# Side-chain changes in an antibody Fv against a Flavobterium DUF2007 protein

The site on this DUF2007 domain-containing protein from Flavobacterium poses a problem of mixed chemistry. It is mostly helical, with a short stretch of strand alongside, and its nonpolar side chains lie among charged ones. A binder has to cover the greasy surface without stranding those charges away from water or a partner.

Target sequence: MGMMKVFSGGETLALTLQTKLEEAGVDTIVKNNVQTAKVSGAGAKGLAVEVFINEAYFAKANPVIEAFRMSLG

Starting Fv: VH: QVQLVQSGAEVKKPGSSVKVSCKASGYTSDYSGISWVRQAPGQGLEYLGIIVPGFDKLNYNEKFKGRVTITADKSTSTAYMELSSLRSEDTAVYYCARFAFGYSGGGMGIDVWGQGTMVTVSS VL: DVVMTQSPLSLPVTLGQPASISCRSSQSLVFYFGVNLLYWFQQRPGQSPRRLIYKASNRDSGVPDRFSGSGSGTDFTLKISRVEAEDVGVYYCMQSIKVPITFGQGTKLEIK

All structures and outcomes here are computed from models of the interface, and none is measured. Numbering is sequential along each chain and follows no antibody scheme. Binder residues are marked heavy or light, and unmarked residues belong to the target. Each variant is compared with the template, the best design up to that point.

At the start, CDR-H2 lies against Lys20 and the helix from Ala67 to Ser71, while CDR-H3 reaches from Phe58 to Met70. CDR-L1 covers Met4 and Phe58, and CDR-L3 meets Arg69, Met70 and Gly73.

## Heavy I50D/light Y32W

This pair reduces predicted target engagement relative to the template. In the template, heavy Ile50 rests on Met70, while light Tyr32 covers Met4 and Phe58 and hydrogen-bonds to the Lys5 backbone. The variant cannot be placed reliably and is dropped. A carboxylate beside methionine may be costly, or the indole may be too large.

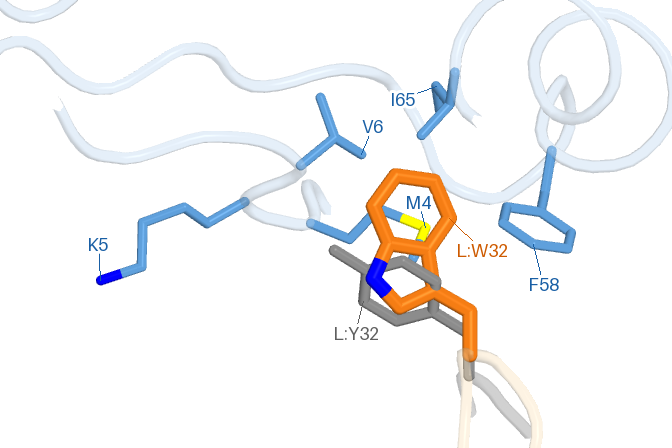
Light Y32W overlaid on the template's pose near Met4, Lys5 and Phe58, with the old side chain gray, the new one orange and target residues blue. Throughout, dashed lines are the polar contacts of just the one model drawn; the discussion ignores those that don't recur across predictions.

## Heavy F101L/Y103F

If you make these CDR-H3 changes, predicted binding stays put, and so does the template. Heavy Leu101 keeps Glu66 and Ala67 but loses Met70, which heavy Val52 also releases. Heavy Phe103 retains the contacts with Phe58 and Asn62. Its hydrogen bond to Asn62 uses the backbone, which may explain why the hydroxyl seems dispensable.

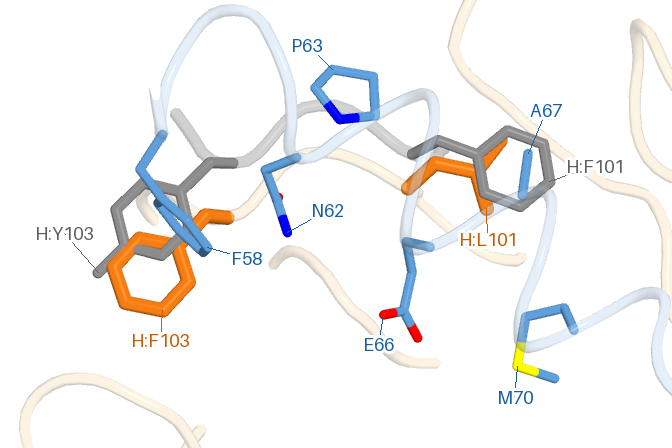
Heavy F101L/Y103F beside Phe58, Asn62, Glu66, Ala67 and Met70.

## Light Y32M/L37D

This variant is predicted to associate about as readily as the template and is not kept. Light Met32 holds Met4 and Phe58, trading the Lys5 hydrogen bond for contact with Val6. Light Asp37 forms a salt bridge with Arg69, which leucine only grazed, but sits near the like charge of Glu66. Heavy Tyr103 also loses its packing against Phe58 and Asn62, so gains and losses may cancel.

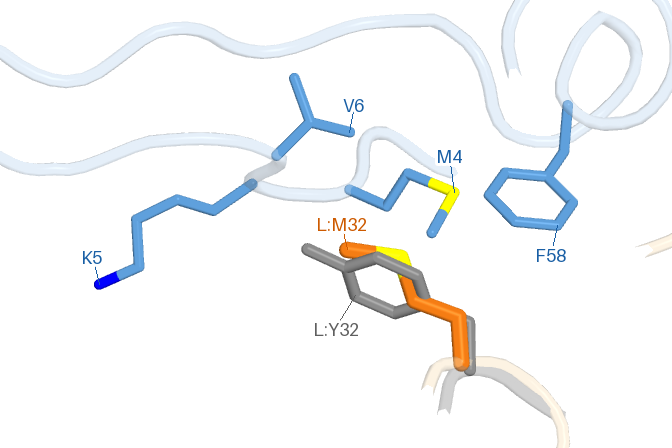
Light Y32M beside Met4, Lys5, Val6 and Phe58.

## Heavy F101Y/light S96T

The expected effect is that binding gets neither stronger nor weaker, so the template stands. Heavy Tyr101 covers Glu66, Ala67 and Met70 as phenylalanine does, and light Thr96 preserves the backbone hydrogen bond to Arg69. The added hydroxyl and methyl appear to fit without finding new partners.

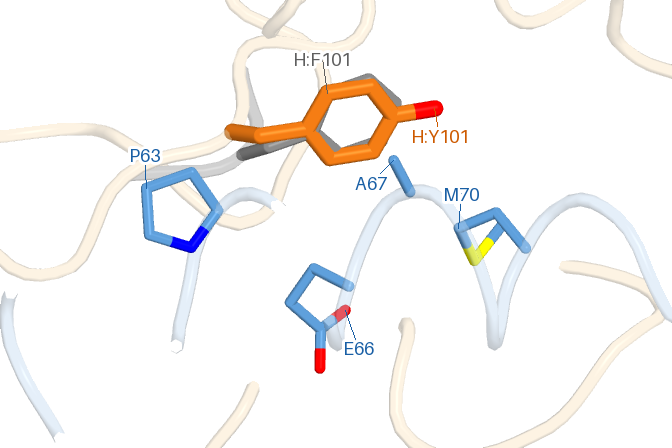
Heavy F101Y beside Pro63, Glu66, Ala67 and Met70.

## Heavy V52Y

Modelled engagement falls with this change, which is discarded. Heavy Val52 in CDR-H2 nestles among Ala67, Met70 and Ser71, whereas the tyrosine variant has no dependable pose. A large ring probably cannot fit where a short branched side chain already meets the helix.

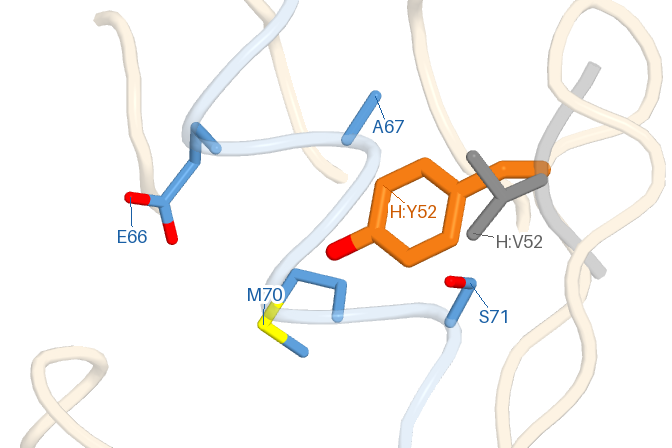
Heavy V52Y overlaid on the template's pose near Ala67, Met70 and Ser71.

## Light Y32F/K98Q

Make these changes and predicted binding goes up, so the variant becomes the template. Light Phe32 gives up the Lys5 hydrogen bond and adds Val6 to Met4 and Phe58, a nonpolar patch that plausibly suits a plain ring. Light Lys98 only brushed Arg69, and glutamine makes no lasting contact. Removing a positive charge near arginine may also help, but neither change is isolated here.

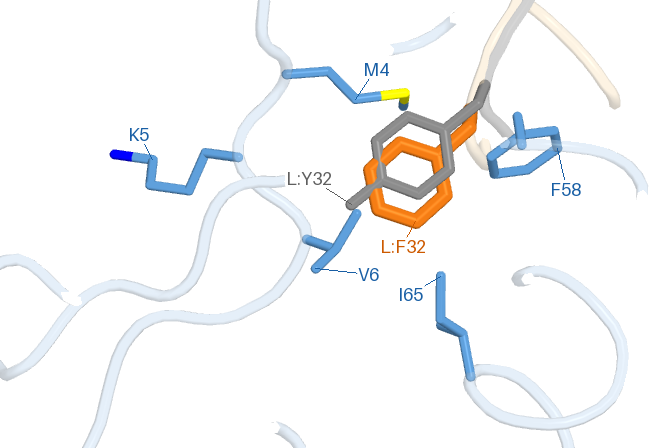
Light Y32F beside Met4, Lys5, Val6 and Phe58.

## Heavy G54E/light F32L

This variant is predicted to associate far less readily than the template and is set aside. Heavy Gly54 hydrogen-bonds to Lys20 through its backbone, and light Phe32 covers Met4, Val6 and Phe58, but their replacements yield no trustworthy complex. Despite the nearby lysine, glutamate may end up facing nonpolar Val64 and Ala67. Leucine may also cover the Met4 patch less well.

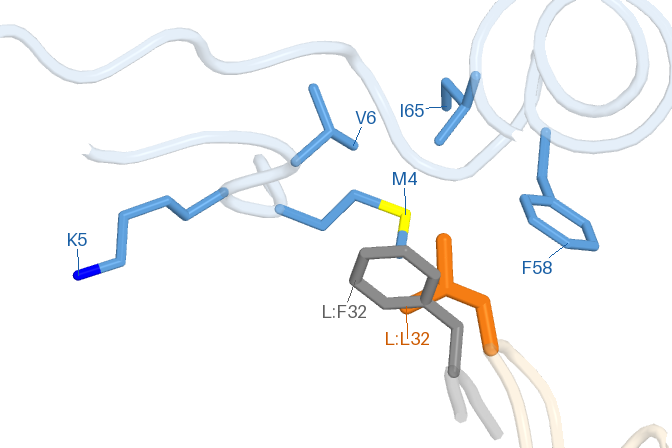
Light F32L beside Met4, Val6 and Phe58.

## Heavy F55L

The computed effect is that binding gets much weaker, and the template is unchanged. Heavy Phe55 spans Lys20, Ala67, Phe68 and Ser71, and with leucine the model finds no convincing arrangement. Since this change is made alone, it suggests that hydrophobicity is not enough and that the ring's breadth or flatness matters.

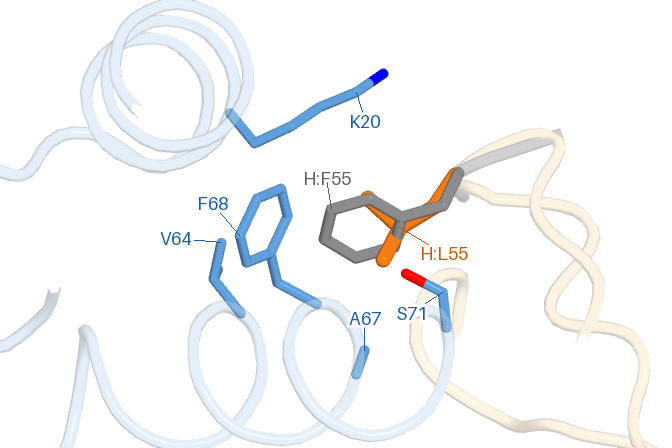
Heavy F55L beside Lys20, Ala67, Phe68 and Ser71.

## Heavy F55N/G107E

Predicted engagement is greatly reduced, and neither change is kept. The variant's placement is uncertain, but small, polar asparagine is unlikely to replace the packing of heavy Phe55 between Lys20 and Phe68. Heavy Gly107 has no consistent target contact, though glutamate there could disturb CDR-H3. Losing the ring may be explanation enough.

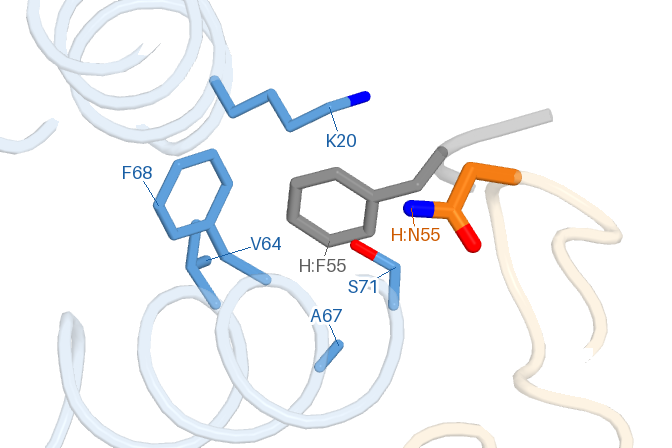
Heavy F55N beside Lys20, Ala67, Phe68 and Ser71.

## Heavy Y31M/G102I

If you make this pair, predicted binding goes down sharply, so the template stays. Heavy Tyr31 in CDR-H1 leans on Pro63, and heavy Gly102 skims Asn62, Pro63 and Glu66. No reliable pose emerges for the variant. Isoleucine may crowd the helix where glycine lets the loop pass closely, although the lost tyrosine could contribute.

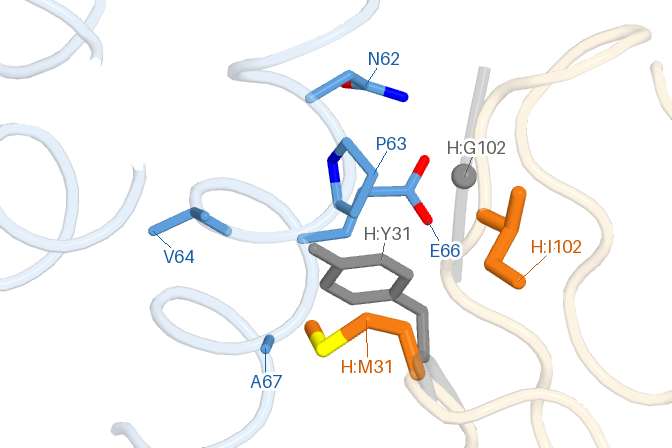
Heavy Y31M/G102I beside Asn62, Pro63, Val64 and Glu66.

## Heavy G54L

This variant is predicted to associate far more readily and becomes the template. Heavy Leu54 keeps glycine's backbone hydrogen bond to Lys20 and adds packing against Val64 and Ala67, probably burying nonpolar surface that was left open. Elsewhere, heavy Val52 gains contact with Ser71, heavy Phe55 with Thr16 and light Phe31 with Ile65, while heavy Met108 leaves Glu66.

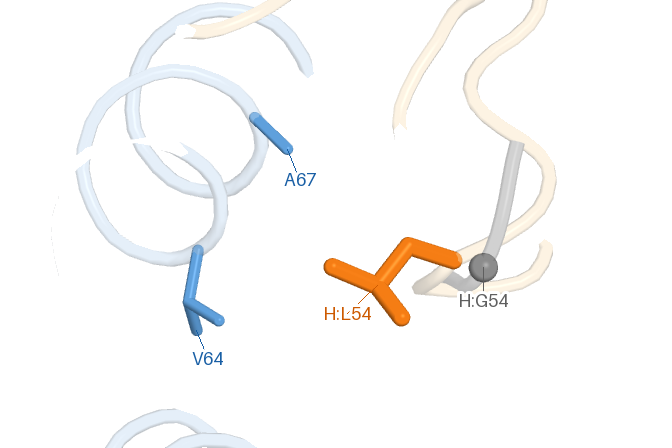
Heavy G54L beside Val64 and Ala67.

## Heavy F101K

The expected effect is weaker binding, so phenylalanine stays. In this template heavy Phe101 lies across Pro63, Glu66, Ala67 and Met70. Lysine holds none of them steadily, not even the oppositely charged Glu66. Other contacts rearrange, with heavy Leu54 exchanging its packing on Val64 for Lys20 and light Phe31 losing Ile65. As leucine and tyrosine are tolerated in earlier pairs, the need seems to be uncharged bulk.

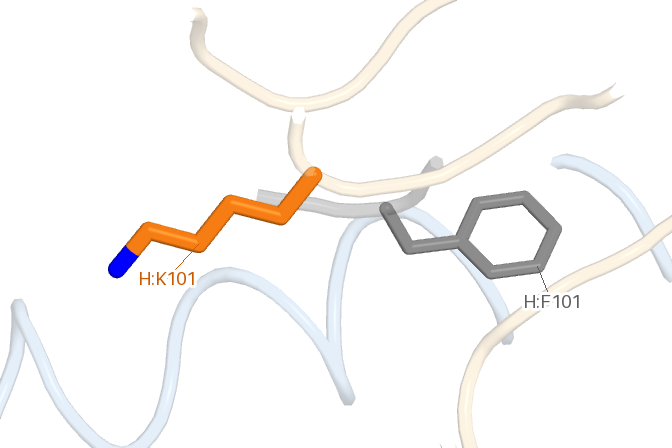
Heavy F101K with the old binder overlaid on the new pose and no target residue close enough to draw.

## Heavy L54Y/G102L

Modelled engagement is reduced relative to the template, and the pair is dropped. Heavy Tyr54 keeps Val64 and adds packing and a hydrogen bond at Lys20, but loses Ala67. Heavy Gly102 makes a backbone hydrogen bond to Glu66 in this template, whereas leucine merely grazes Asn62. Either loss could outweigh the new contacts.

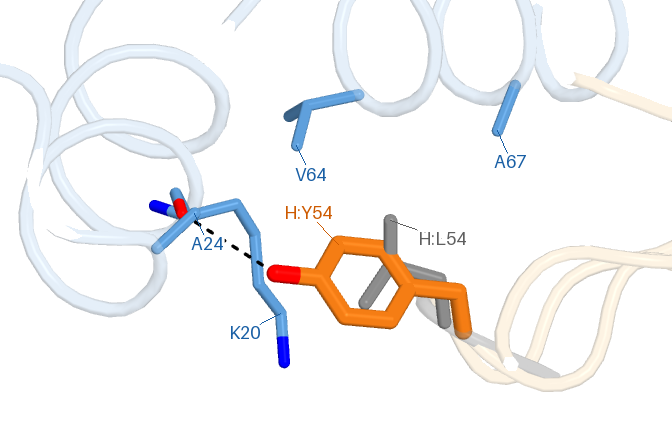
Heavy L54Y beside Lys20, Ala24, Val64 and Ala67.

## Heavy Y31L/light F32Y

With these changes predicted binding stays about level, and the template is retained. Heavy Leu31 scarcely reaches Pro63, where tyrosine packed. Light Tyr32 recovers the hydrogen bond to the Lys5 backbone while keeping Met4, Val6 and Phe58, and heavy Ile50 gains Met70. The effects may be small or may offset each other, which cautions against crediting the earlier gain to light Y32F alone.

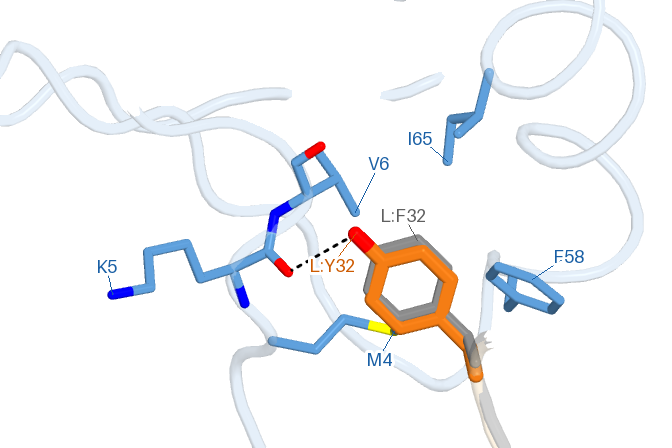
Light F32Y beside Met4, Lys5, Val6 and Phe58.

## Light I97L

This variant is predicted to associate as readily as the template and is not carried forward. In CDR-L3, light Ile97 and light Leu97 both hydrogen-bond to Arg69 through the backbone, so moving a side-chain branch presumably matters little.

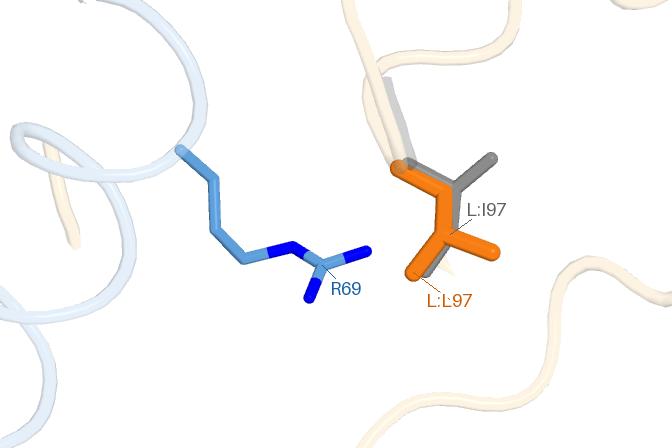
Light I97L beside Arg69.

## Heavy G102V/light Q98Y

The predicted effect is much weaker binding, and both changes are discarded. Heavy Val102 loses the backbone hydrogen bond to Glu66 and only brushes Asn62 and Pro63. Light Tyr98 swaps a glancing contact with Met70 for one with Arg69. Farther off, heavy Leu54 loses its Lys20 hydrogen bond and light Phe31 leaves Ile65. Valine may be displacing the binder, though the pairing leaves that unproven.

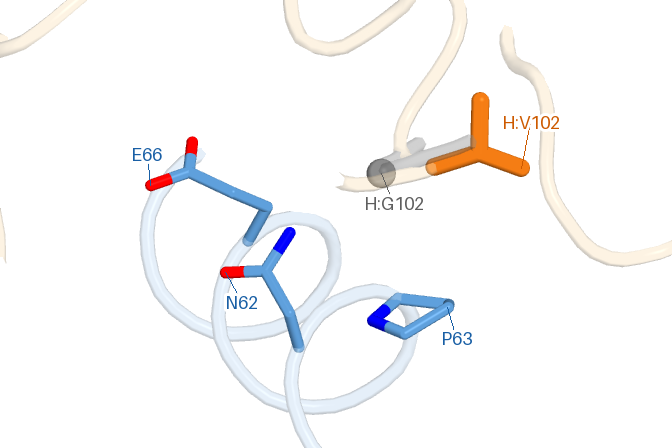
Heavy G102V beside Asn62, Pro63 and Glu66.

## Heavy L54F/F99V

Computed engagement drops with this pair, so the template holds. Like tyrosine, heavy Phe54 lies against Lys20 and Val64 and gives up Ala67. Heavy Val99 hardly reaches Met70, which phenylalanine covered. Heavy Met108 picks up Glu66 and Met70, apparently without making up the difference, and light Phe31 loses Ile65.

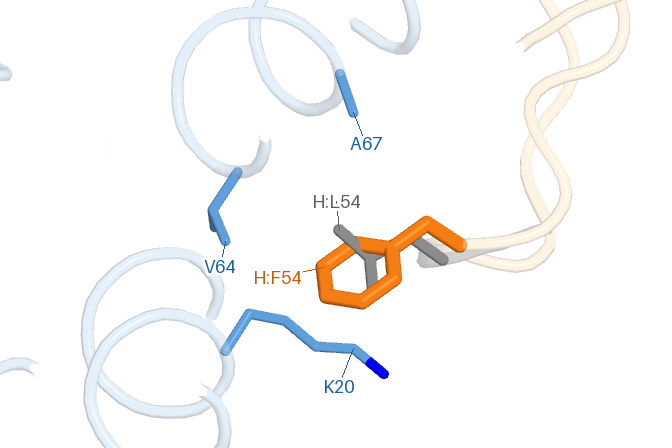
Heavy L54F beside Lys20, Val64 and Ala67.

## Heavy L58V/light F31W

If you make these changes, predicted binding goes up, and both are kept. Light Trp31 retains the packing against Ile65, Glu66 and Arg69 and adds a hydrogen bond to Asn62, which an indole can donate and a phenyl ring cannot. Heavy Tyr103 gains Pro63, while heavy Val58 loses leucine's faint contact with Ser71. The contacts point toward tryptophan, but no variant separates the changes.

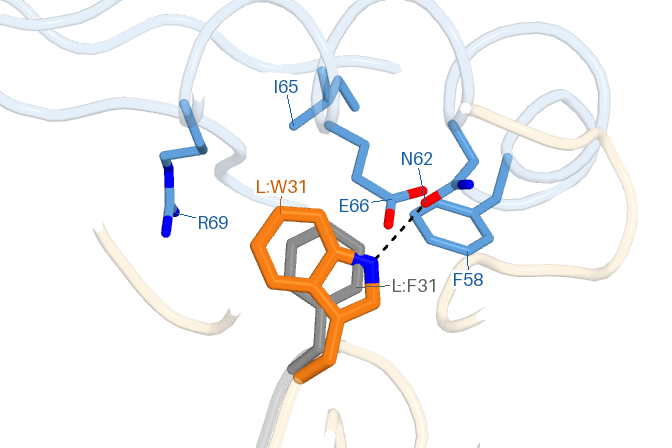
Light F31W beside Asn62, Ile65, Glu66 and Arg69.

## Heavy G54L/L58V with light F31W/Y32F/K98Q

The best design overall combines these changes. It is predicted to bind far better than the start, and its interface is modelled with confidence.

Final Fv: VH: QVQLVQSGAEVKKPGSSVKVSCKASGYTSDYSGISWVRQAPGQGLEYLGIIVPLFDKVNYNEKFKGRVTITADKSTSTAYMELSSLRSEDTAVYYCARFAFGYSGGGMGIDVWGQGTMVTVSS VL: DVVMTQSPLSLPVTLGQPASISCRSSQSLVWFFGVNLLYWFQQRPGQSPRRLIYKASNRDSGVPDRFSGSGSGTDFTLKISRVEAEDVGVYYCMQSIQVPITFGQGTKLEIK

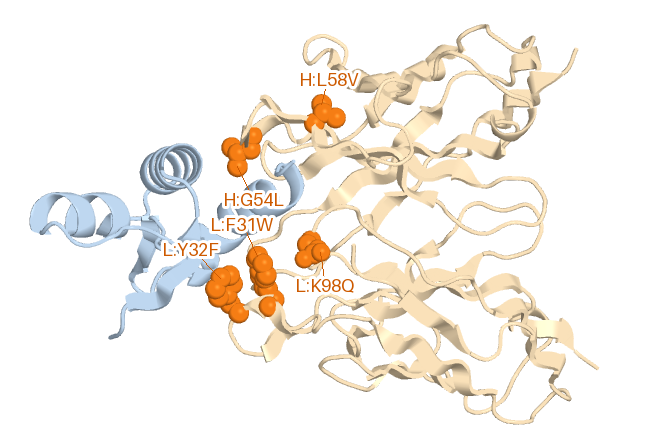
The whole final complex, with the target pale blue, the binder pale orange and side chains that differ from the start as orange spheres.

## What this target wants from a binder

The predictions favor closely fitted nonpolar side chains along the helix. The clearest evidence comes from single changes: a ring at heavy 55 between Lys20 and Phe68, leucine at heavy 54 against Val64, compact valine at heavy 52, and uncharged bulk at heavy 101. Heavy Ile50, heavy Phe99, light Val99 and light Ile101 complete the cover around Met70.

Paired changes give less certain support to glycine at heavy 102, tryptophan at light 31 beside Asn62, and phenylalanine or tyrosine at light 32 over Met4, Val6 and Phe58. Conservative swaps at light 96 and 97 appear to offer little.

The predictions disfavor losing the ring at heavy 55, adding one at heavy 52, or placing lysine at heavy 101. More tentatively, they argue against acids at heavy 50 and 54, aromatics at heavy 54, and branched side chains at heavy 102.